Tuning an antibody against a Mor family protein

A tyrosine stands on a helix of the target, a Mor transcription activator family protein from Rhodanobacteraceae, one turn from a cysteine and an arginine. This helix, a second helix and a short loop form the site for an antibody Fv. All structures and changes in binding described here come from calculation, not experiment.

Target: MGKPATRIPELIRDWKEIAAEALVDAGMPQERAQEVALQVVRRLCEAYAGQQFYMPVWLSMRITERDRKIAAEVAAGRSPDAVAKAYSLHLTTIYAICRRVAAAELAERQQTLFADD

Starting antibody: VH: DVQLQESGPSLVKPSQTLSLTCSVTGDSVTSDYWSWIRKFPGNRLEYMGYVDPKGETFYNPSLKSRISITRDTSKNQYYLDLNSVTTEDTATYYCANGALEYWGQGTLVTVSA VL: DIVLTQSPATLSVTPGNSVSLSCRASQSVEMFLHWYQQKSHESPRLLIKYGKYLESGIPSRFSGSGSGTDFTLSINSVETEDFGMYFCQQSLKSLKTFGGGTKLEIK

Co-folded model of the target and the binder:
């Protein structure tokens, strides 16, 4: 959530244009890229119609071994203040790490649910 | 699949020491934080303390002079000792991991003359 | 000590209706607020951690919101298995504290 809300029709058009640009960058002619991008977006809308979910920042989906260790120590009861000092990190960084790890654990459950029957 | 089970006496006399054992399976007692929590009559929960992977402890300040949490790595167990109990220590005692995700079944300890 | 005040103390509801339970902290606990369910003769069961993240195996009719001092647990379309006690718990400090609980009972 780092971008202003866009009306749904504008959002879907933006997604199509983004997809089309990626296809052109991969060597697809412009007109075909527009057609394929539209078909991709249409299929996504059909698959996920009516669902609500948060669009993560791409980099926030990376969880390092350090991040998991920090989050585990906080979860186990060590104060965020003490953990921040031990790792030479700002306290707000500890909060962000705990949020990212919790969100990733939920996303992994949801991904596993979708990946196999 | 971490499992925890409390064991110990169900009745303790005032002024004695309440001693409980938590047996841990599915994880090592040295690899996580391990906690004791109690629930009084009337549904009030109180966090008592923990032992960490290094064997260091944290105790609820209200219990600090009376509580001891120790562990035995060879038996994969950790322990609660609460000294000088009164009837106000009557509660259901739970062991749990550090994240409070896995709890034992709980054991009722009554302090009565 | 961080005091967590839950309201209401008792909530009577007909199955199928939705409810919200409140937890207010005496000082900011940031995101470090968790929700538990405890049914009679059972151990506490973690429902939601960090205010809003649903634990594995918990039905999607449970949801959480809030941060800082004001937190809400919502149950959409209460089922008969949902009756029991609900506790909030903070983990910002090493001394973890629990709310006094809300009893959810059949109307």

Antibody residues carry the prefix H: or L: for the heavy or light chain, target residues have no prefix, and numbering is sequential along each chain. At the start, the light chain makes most of the contacts. Each candidate is made from the best design so far, the incumbent, and compared with it.

The first candidate carries L:M31L in CDR-L1, where the methionine rests against Y95, C98 and R99. The mutation is predicted to be neutral, and the incumbent stays. Leucine touches the same three residues, suggesting that a hydrophobic side chain of similar size can do the same job.

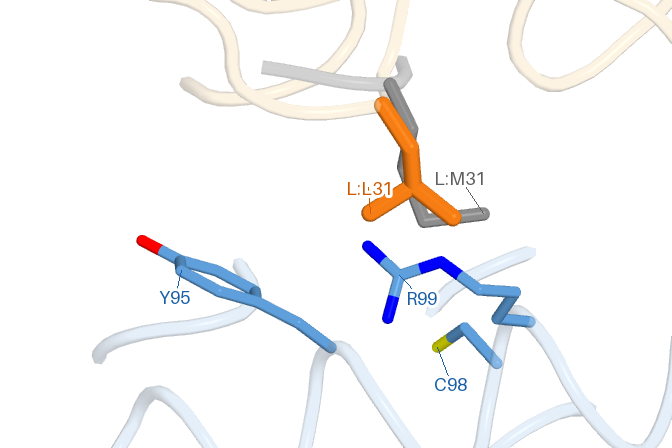
L:M31L beside Y95, C98 and R99, with the old side chain in gray, the new one in orange and target residues in blue. The close-ups each come from a single predicted structure, whose polar contacts are dashed; the text goes by what most predictions agree on, which may be fewer bonds.

Next door, L:F32Y adds a hydroxyl to a ring that sits among V74, P80, Y95 and C98. Predicted affinity falls. The candidate cannot be placed reliably on the target, but a plausible cost is burying a polar group in a largely nonpolar patch.

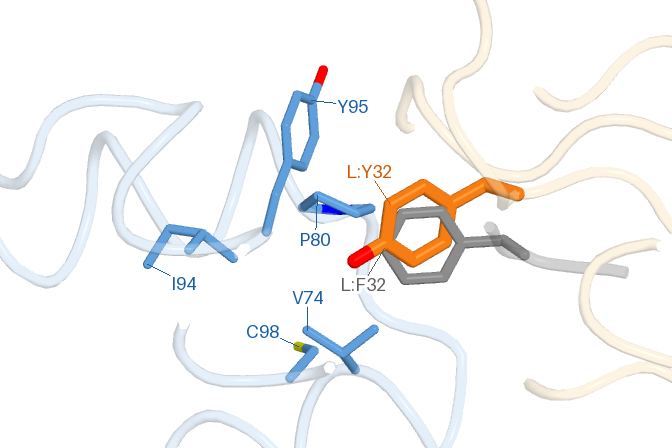
L:F32Y among V74, P80, I94, Y95 and C98.

Another candidate pairs H:D32Y in CDR-H1 with L:Y53Q in CDR-L2. The aspartate only grazes A76, while the tyrosine lies against A102 and A103. The calculation disfavors the pair and yields no dependable binding geometry. Taking a ring off two alanines may sacrifice nonpolar contact, though either mutation could be responsible.

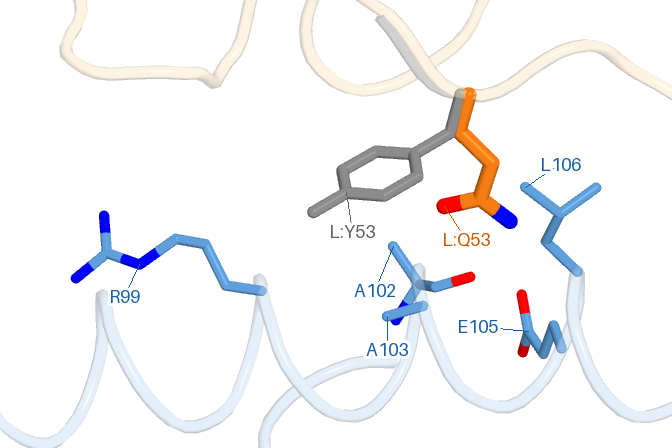
L:Y53Q laid onto the incumbent's pose, near R99, A102, A103, E105 and L106.

H:A99I and L:L92W enlarge a side chain in each CDR3. The alanine brushes A75 and A76, and the leucine contacts P80. The result is a large predicted loss, with the antibody's placement left uncertain. Crowding is a reasonable guess, but it cannot be pinned on one position.

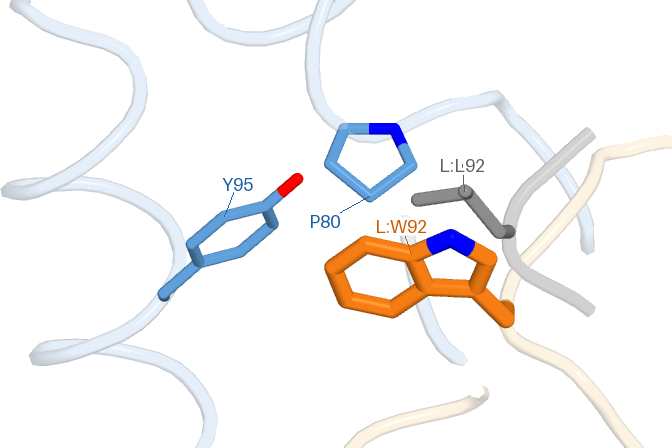
L:L92W with P80 and Y95.

H:Y33F removes the hydroxyl from a CDR-H1 ring that leans on A76, and it comes with L:E55W, at a CDR-L2 glutamate that just reaches R109. Together they are predicted to be beneficial, and both enter the incumbent. H:F33 now covers A76, G77 and R78, whereas L:W55 has no consistent partner.

Elsewhere, H:D52 gains a salt bridge to R78, H:A99 and A76 form a hydrogen bond between backbones, and L:L92 meets Y95. The salt bridge from L:K49 to E105 is lost. The less polar ring may let the heavy chain settle against the target's loop, although the two mutations are not tested separately.

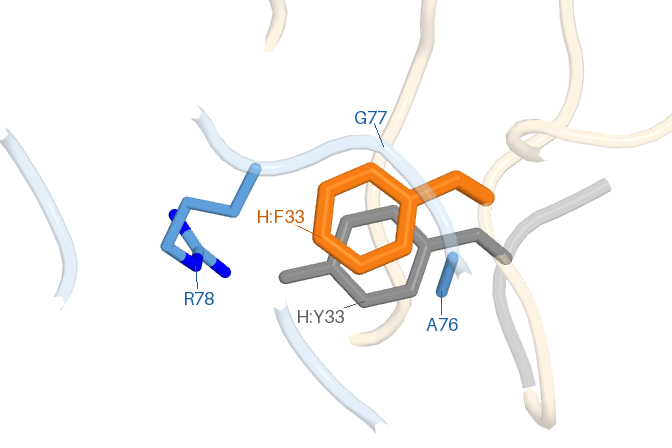
H:Y33F beside A76, G77 and R78.

In CDR-H3, H:G98E puts a charged side chain on a glycine that skims A75, A76 and G77. Predicted affinity is far lower, and no trustworthy complex emerges. There may be no room for glutamate so near the target's backbone, or the antibody loop may need glycine's flexibility.

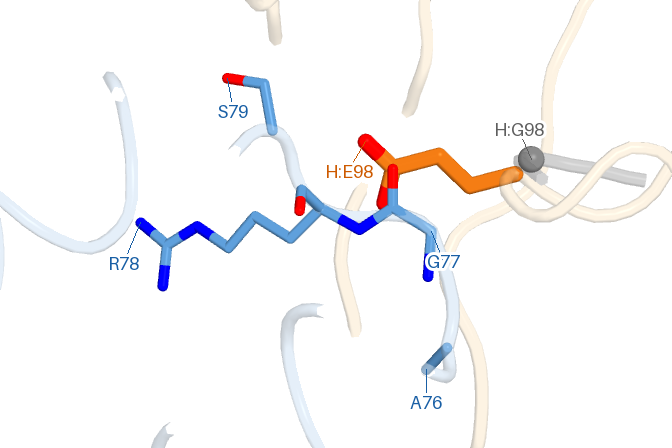
H:G98E near A76, G77, R78 and S79.

L:F32Y returns on the updated incumbent, whose phenylalanine still touches V74, P80, Y95 and C98. It is predicted to be strongly deleterious, again without a well-defined complex. Losses in two backgrounds support the idea that this patch accommodates a hydroxyl poorly.

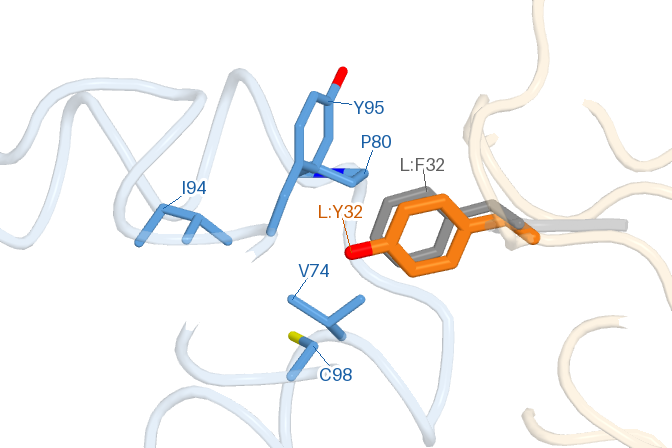
L:F32Y in the updated background, with V74, P80, I94, Y95 and C98.

H:D32L makes the aspartate at the edge of A76 hydrophobic. This candidate is disfavored by the calculation. Leucine finds no lasting contact with the target, so the contacts say little about why.

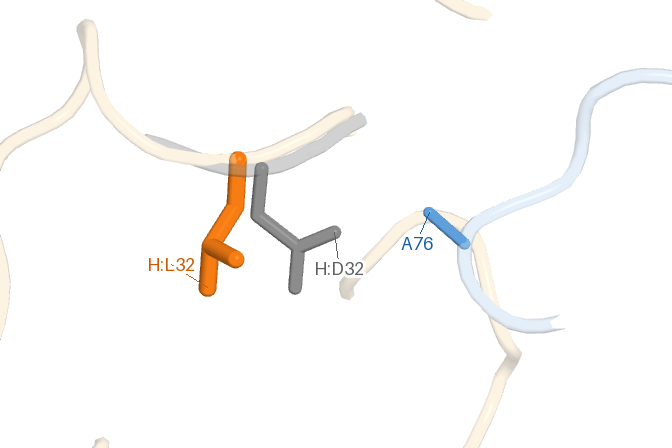
H:D32L shown with A76.

L:M31R introduces a positive charge where the incumbent's methionine touches C98 and R99. Predicted affinity falls sharply. The model is too uncertain to show new contacts, but arginine would plausibly repel R99 and suit the cysteine poorly.

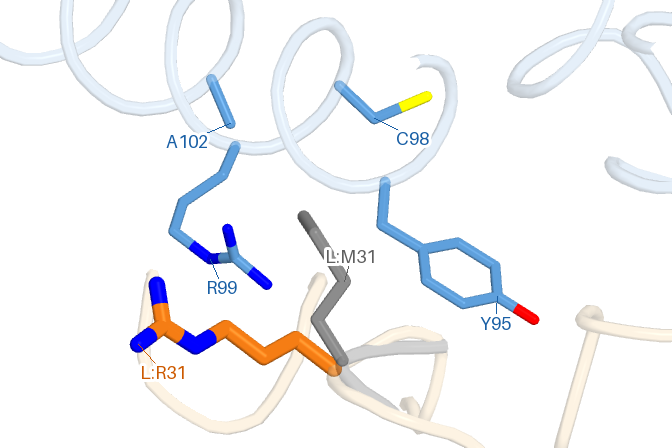
L:M31R laid onto the incumbent's pose, beside Y95, C98, R99 and A102.

L:F32M and L:Y53K exchange two rings for flexible chains. The phenylalanine contacts V74, P80, Y95 and C98, and the tyrosine now spans A102, A103 and L106. A large predicted loss follows, with no reliable arrangement of the partners. Flat, rigid side chains may fit these surfaces better, but each mutation's share is unknown.

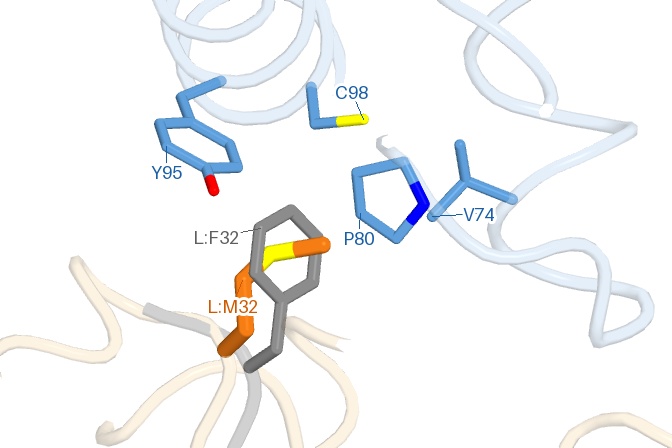
L:F32M among V74, P80, Y95 and C98.

L:M31F puts an aromatic ring in place of the methionine against C98 and R99. Predicted affinity rises, and this candidate becomes the incumbent. Phenylalanine keeps both contacts, and neighboring L:E30 gains a salt bridge to R99. The ring probably offers a broader face than methionine or leucine, and may hold the arginine where the glutamate can reach it.

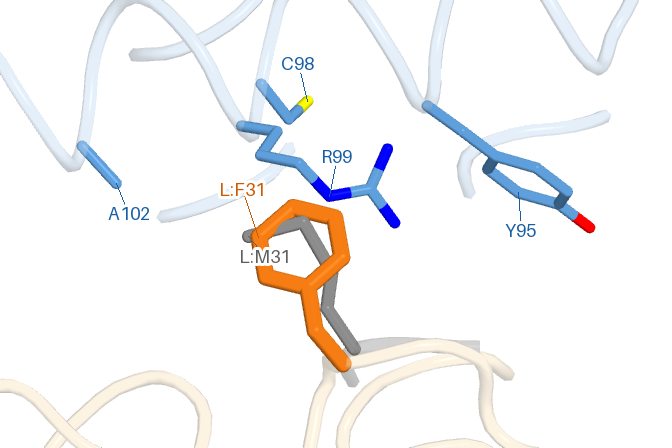
L:M31F with Y95, C98, R99 and A102.

L:Y53F trims the hydroxyl from the tyrosine lying along A102, A103 and L106. The mutation is predicted to be deleterious. The ring retains all three partners, and L:L92 even picks up P80, so the contacts do not explain the loss.

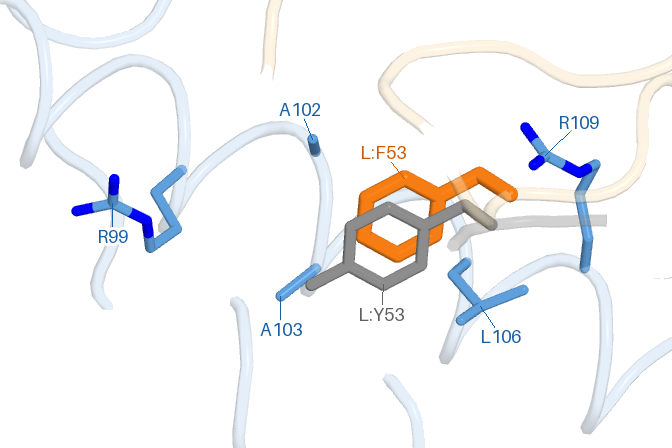
L:Y53F near R99, A102, A103, L106 and R109.

In CDR-H2, H:D52S replaces the aspartate that forms a salt bridge with R78. The calculation strongly disfavors it. Serine makes no stable contact, and R78 pairs with H:E56 instead. H:F33 loses G77 and R78, and L:L92 loses Y95, although L:F31 gains Y95 and L:S56 gains R109. The aspartate seems to position R78 against H:F33 in a way the substitute salt bridge does not.

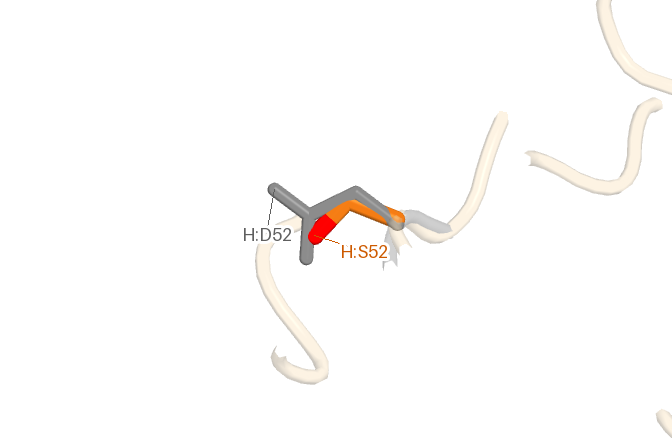
H:D52S, with the incumbent laid onto the candidate's pose and no target residue close enough to draw.

L:F31Q places a polar amide where the ring meets C98 and R99. Predicted affinity is much lower. Glutamine hydrogen bonds to the backbone of Y95, and the backbone of L:L54 bonds to R109, but the ring's packing and the salt bridge from L:E30 to R99 disappear. New hydrogen bonds must repay the cost of shedding water, and these apparently fall short of replacing what is lost.

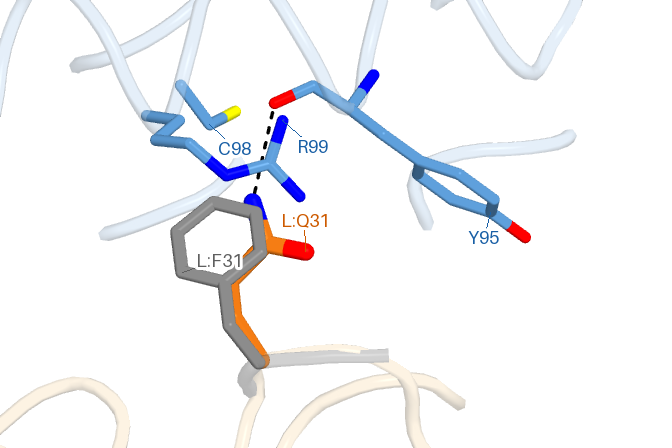
L:F31Q beside Y95, C98 and R99.

In CDR-L3, L:S94D changes a serine in faint contact with G77 and S79. This brings a predicted gain, and the mutation joins the incumbent. Aspartate nestles against S79 and hydrogen bonds to both its backbone and its side chain, while L:L92 regains P80. A carboxylate can accept bonds from an amide and a hydroxyl at once, which likely suits this stretch of loop.

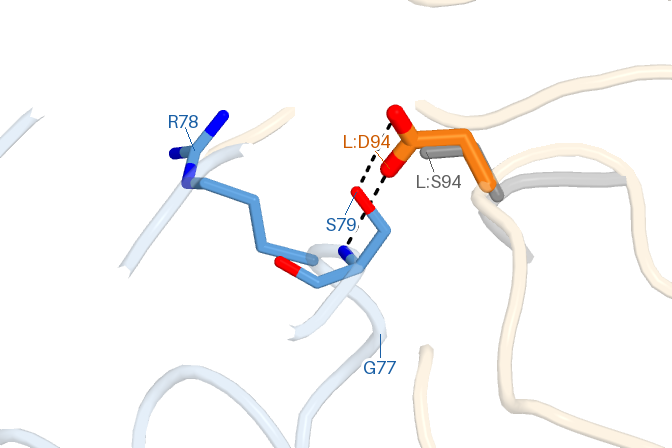
L:S94D with G77, R78 and S79.

L:L92F substitutes a ring for the leucine touching P80 and Y95. The predicted loss is large. Phenylalanine keeps only Y95, and although L:F31 also reaches that tyrosine, H:F33 loses G77 and L:E30 loses its salt bridge to R99. Extra bulk probably shifts the interface, which would also fit the earlier candidate containing L:L92W.

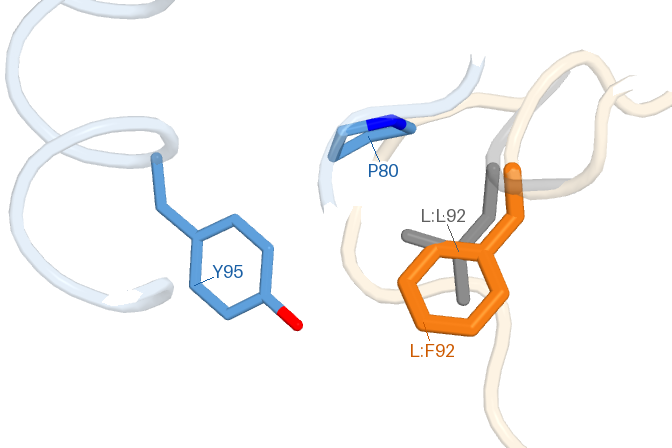
L:L92F beside P80 and Y95.

The best design overall carries H:Y33F, L:M31F, L:E55W and L:S94D. Its predicted affinity is far higher than that of the starting antibody, and its interface is modelled with confidence.

Final antibody: VH: DVQLQESGPSLVKPSQTLSLTCSVTGDSVTSDFWSWIRKFPGNRLEYMGYVDPKGETFYNPSLKSRISITRDTSKNQYYLDLNSVTTEDTATYYCANGALEYWGQGTLVTVSA VL: DIVLTQSPATLSVTPGNSVSLSCRASQSVEFFLHWYQQKSHESPRLLIKYGKYLWSGIPSRFSGSGSGTDFTLSINSVETEDFGMYFCQQSLKDLKTFGGGTKLEIK

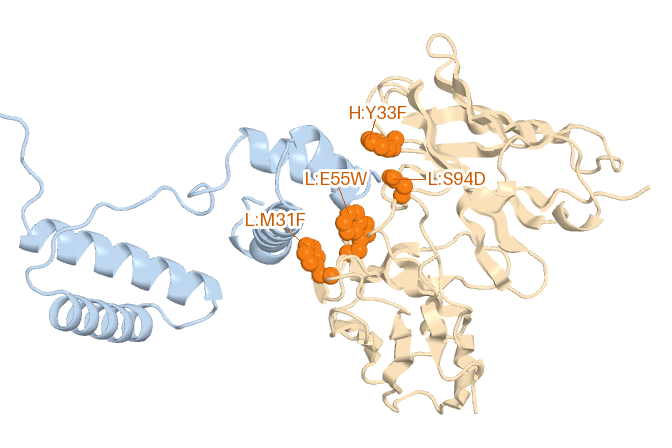
The final complex, with the target in pale blue, the antibody in pale orange and the mutated side chains as orange spheres.

The predictions favor a nonpolar center: phenylalanine at L:32 among V74, P80, Y95 and C98, phenylalanine at L:31 against C98 and R99, and leucine at L:92 across P80 and Y95. Farther along the helix, aromatic side chains cover the surface, with L:Y50 on A102, L:Y53 on A103 and L106, and, in the final model, L:W55 on R109. At L:53, tyrosine is preferred to phenylalanine.

Around that center, the predictions favor acidic side chains with specific partners: H:D52 with R78, L:D94 with S79 and, though never itself mutated, L:E30 with R99. The target's loop also meets the ring of H:F33, and L:K96 hydrogen bonds to the backbone of G77. The calculations argue against polar or positive side chains at L:31, a hydroxyl at L:32, a bulky ring at L:92, glutamate in place of H:G98, leucine in place of H:D32, and giving up the carboxylate at H:52.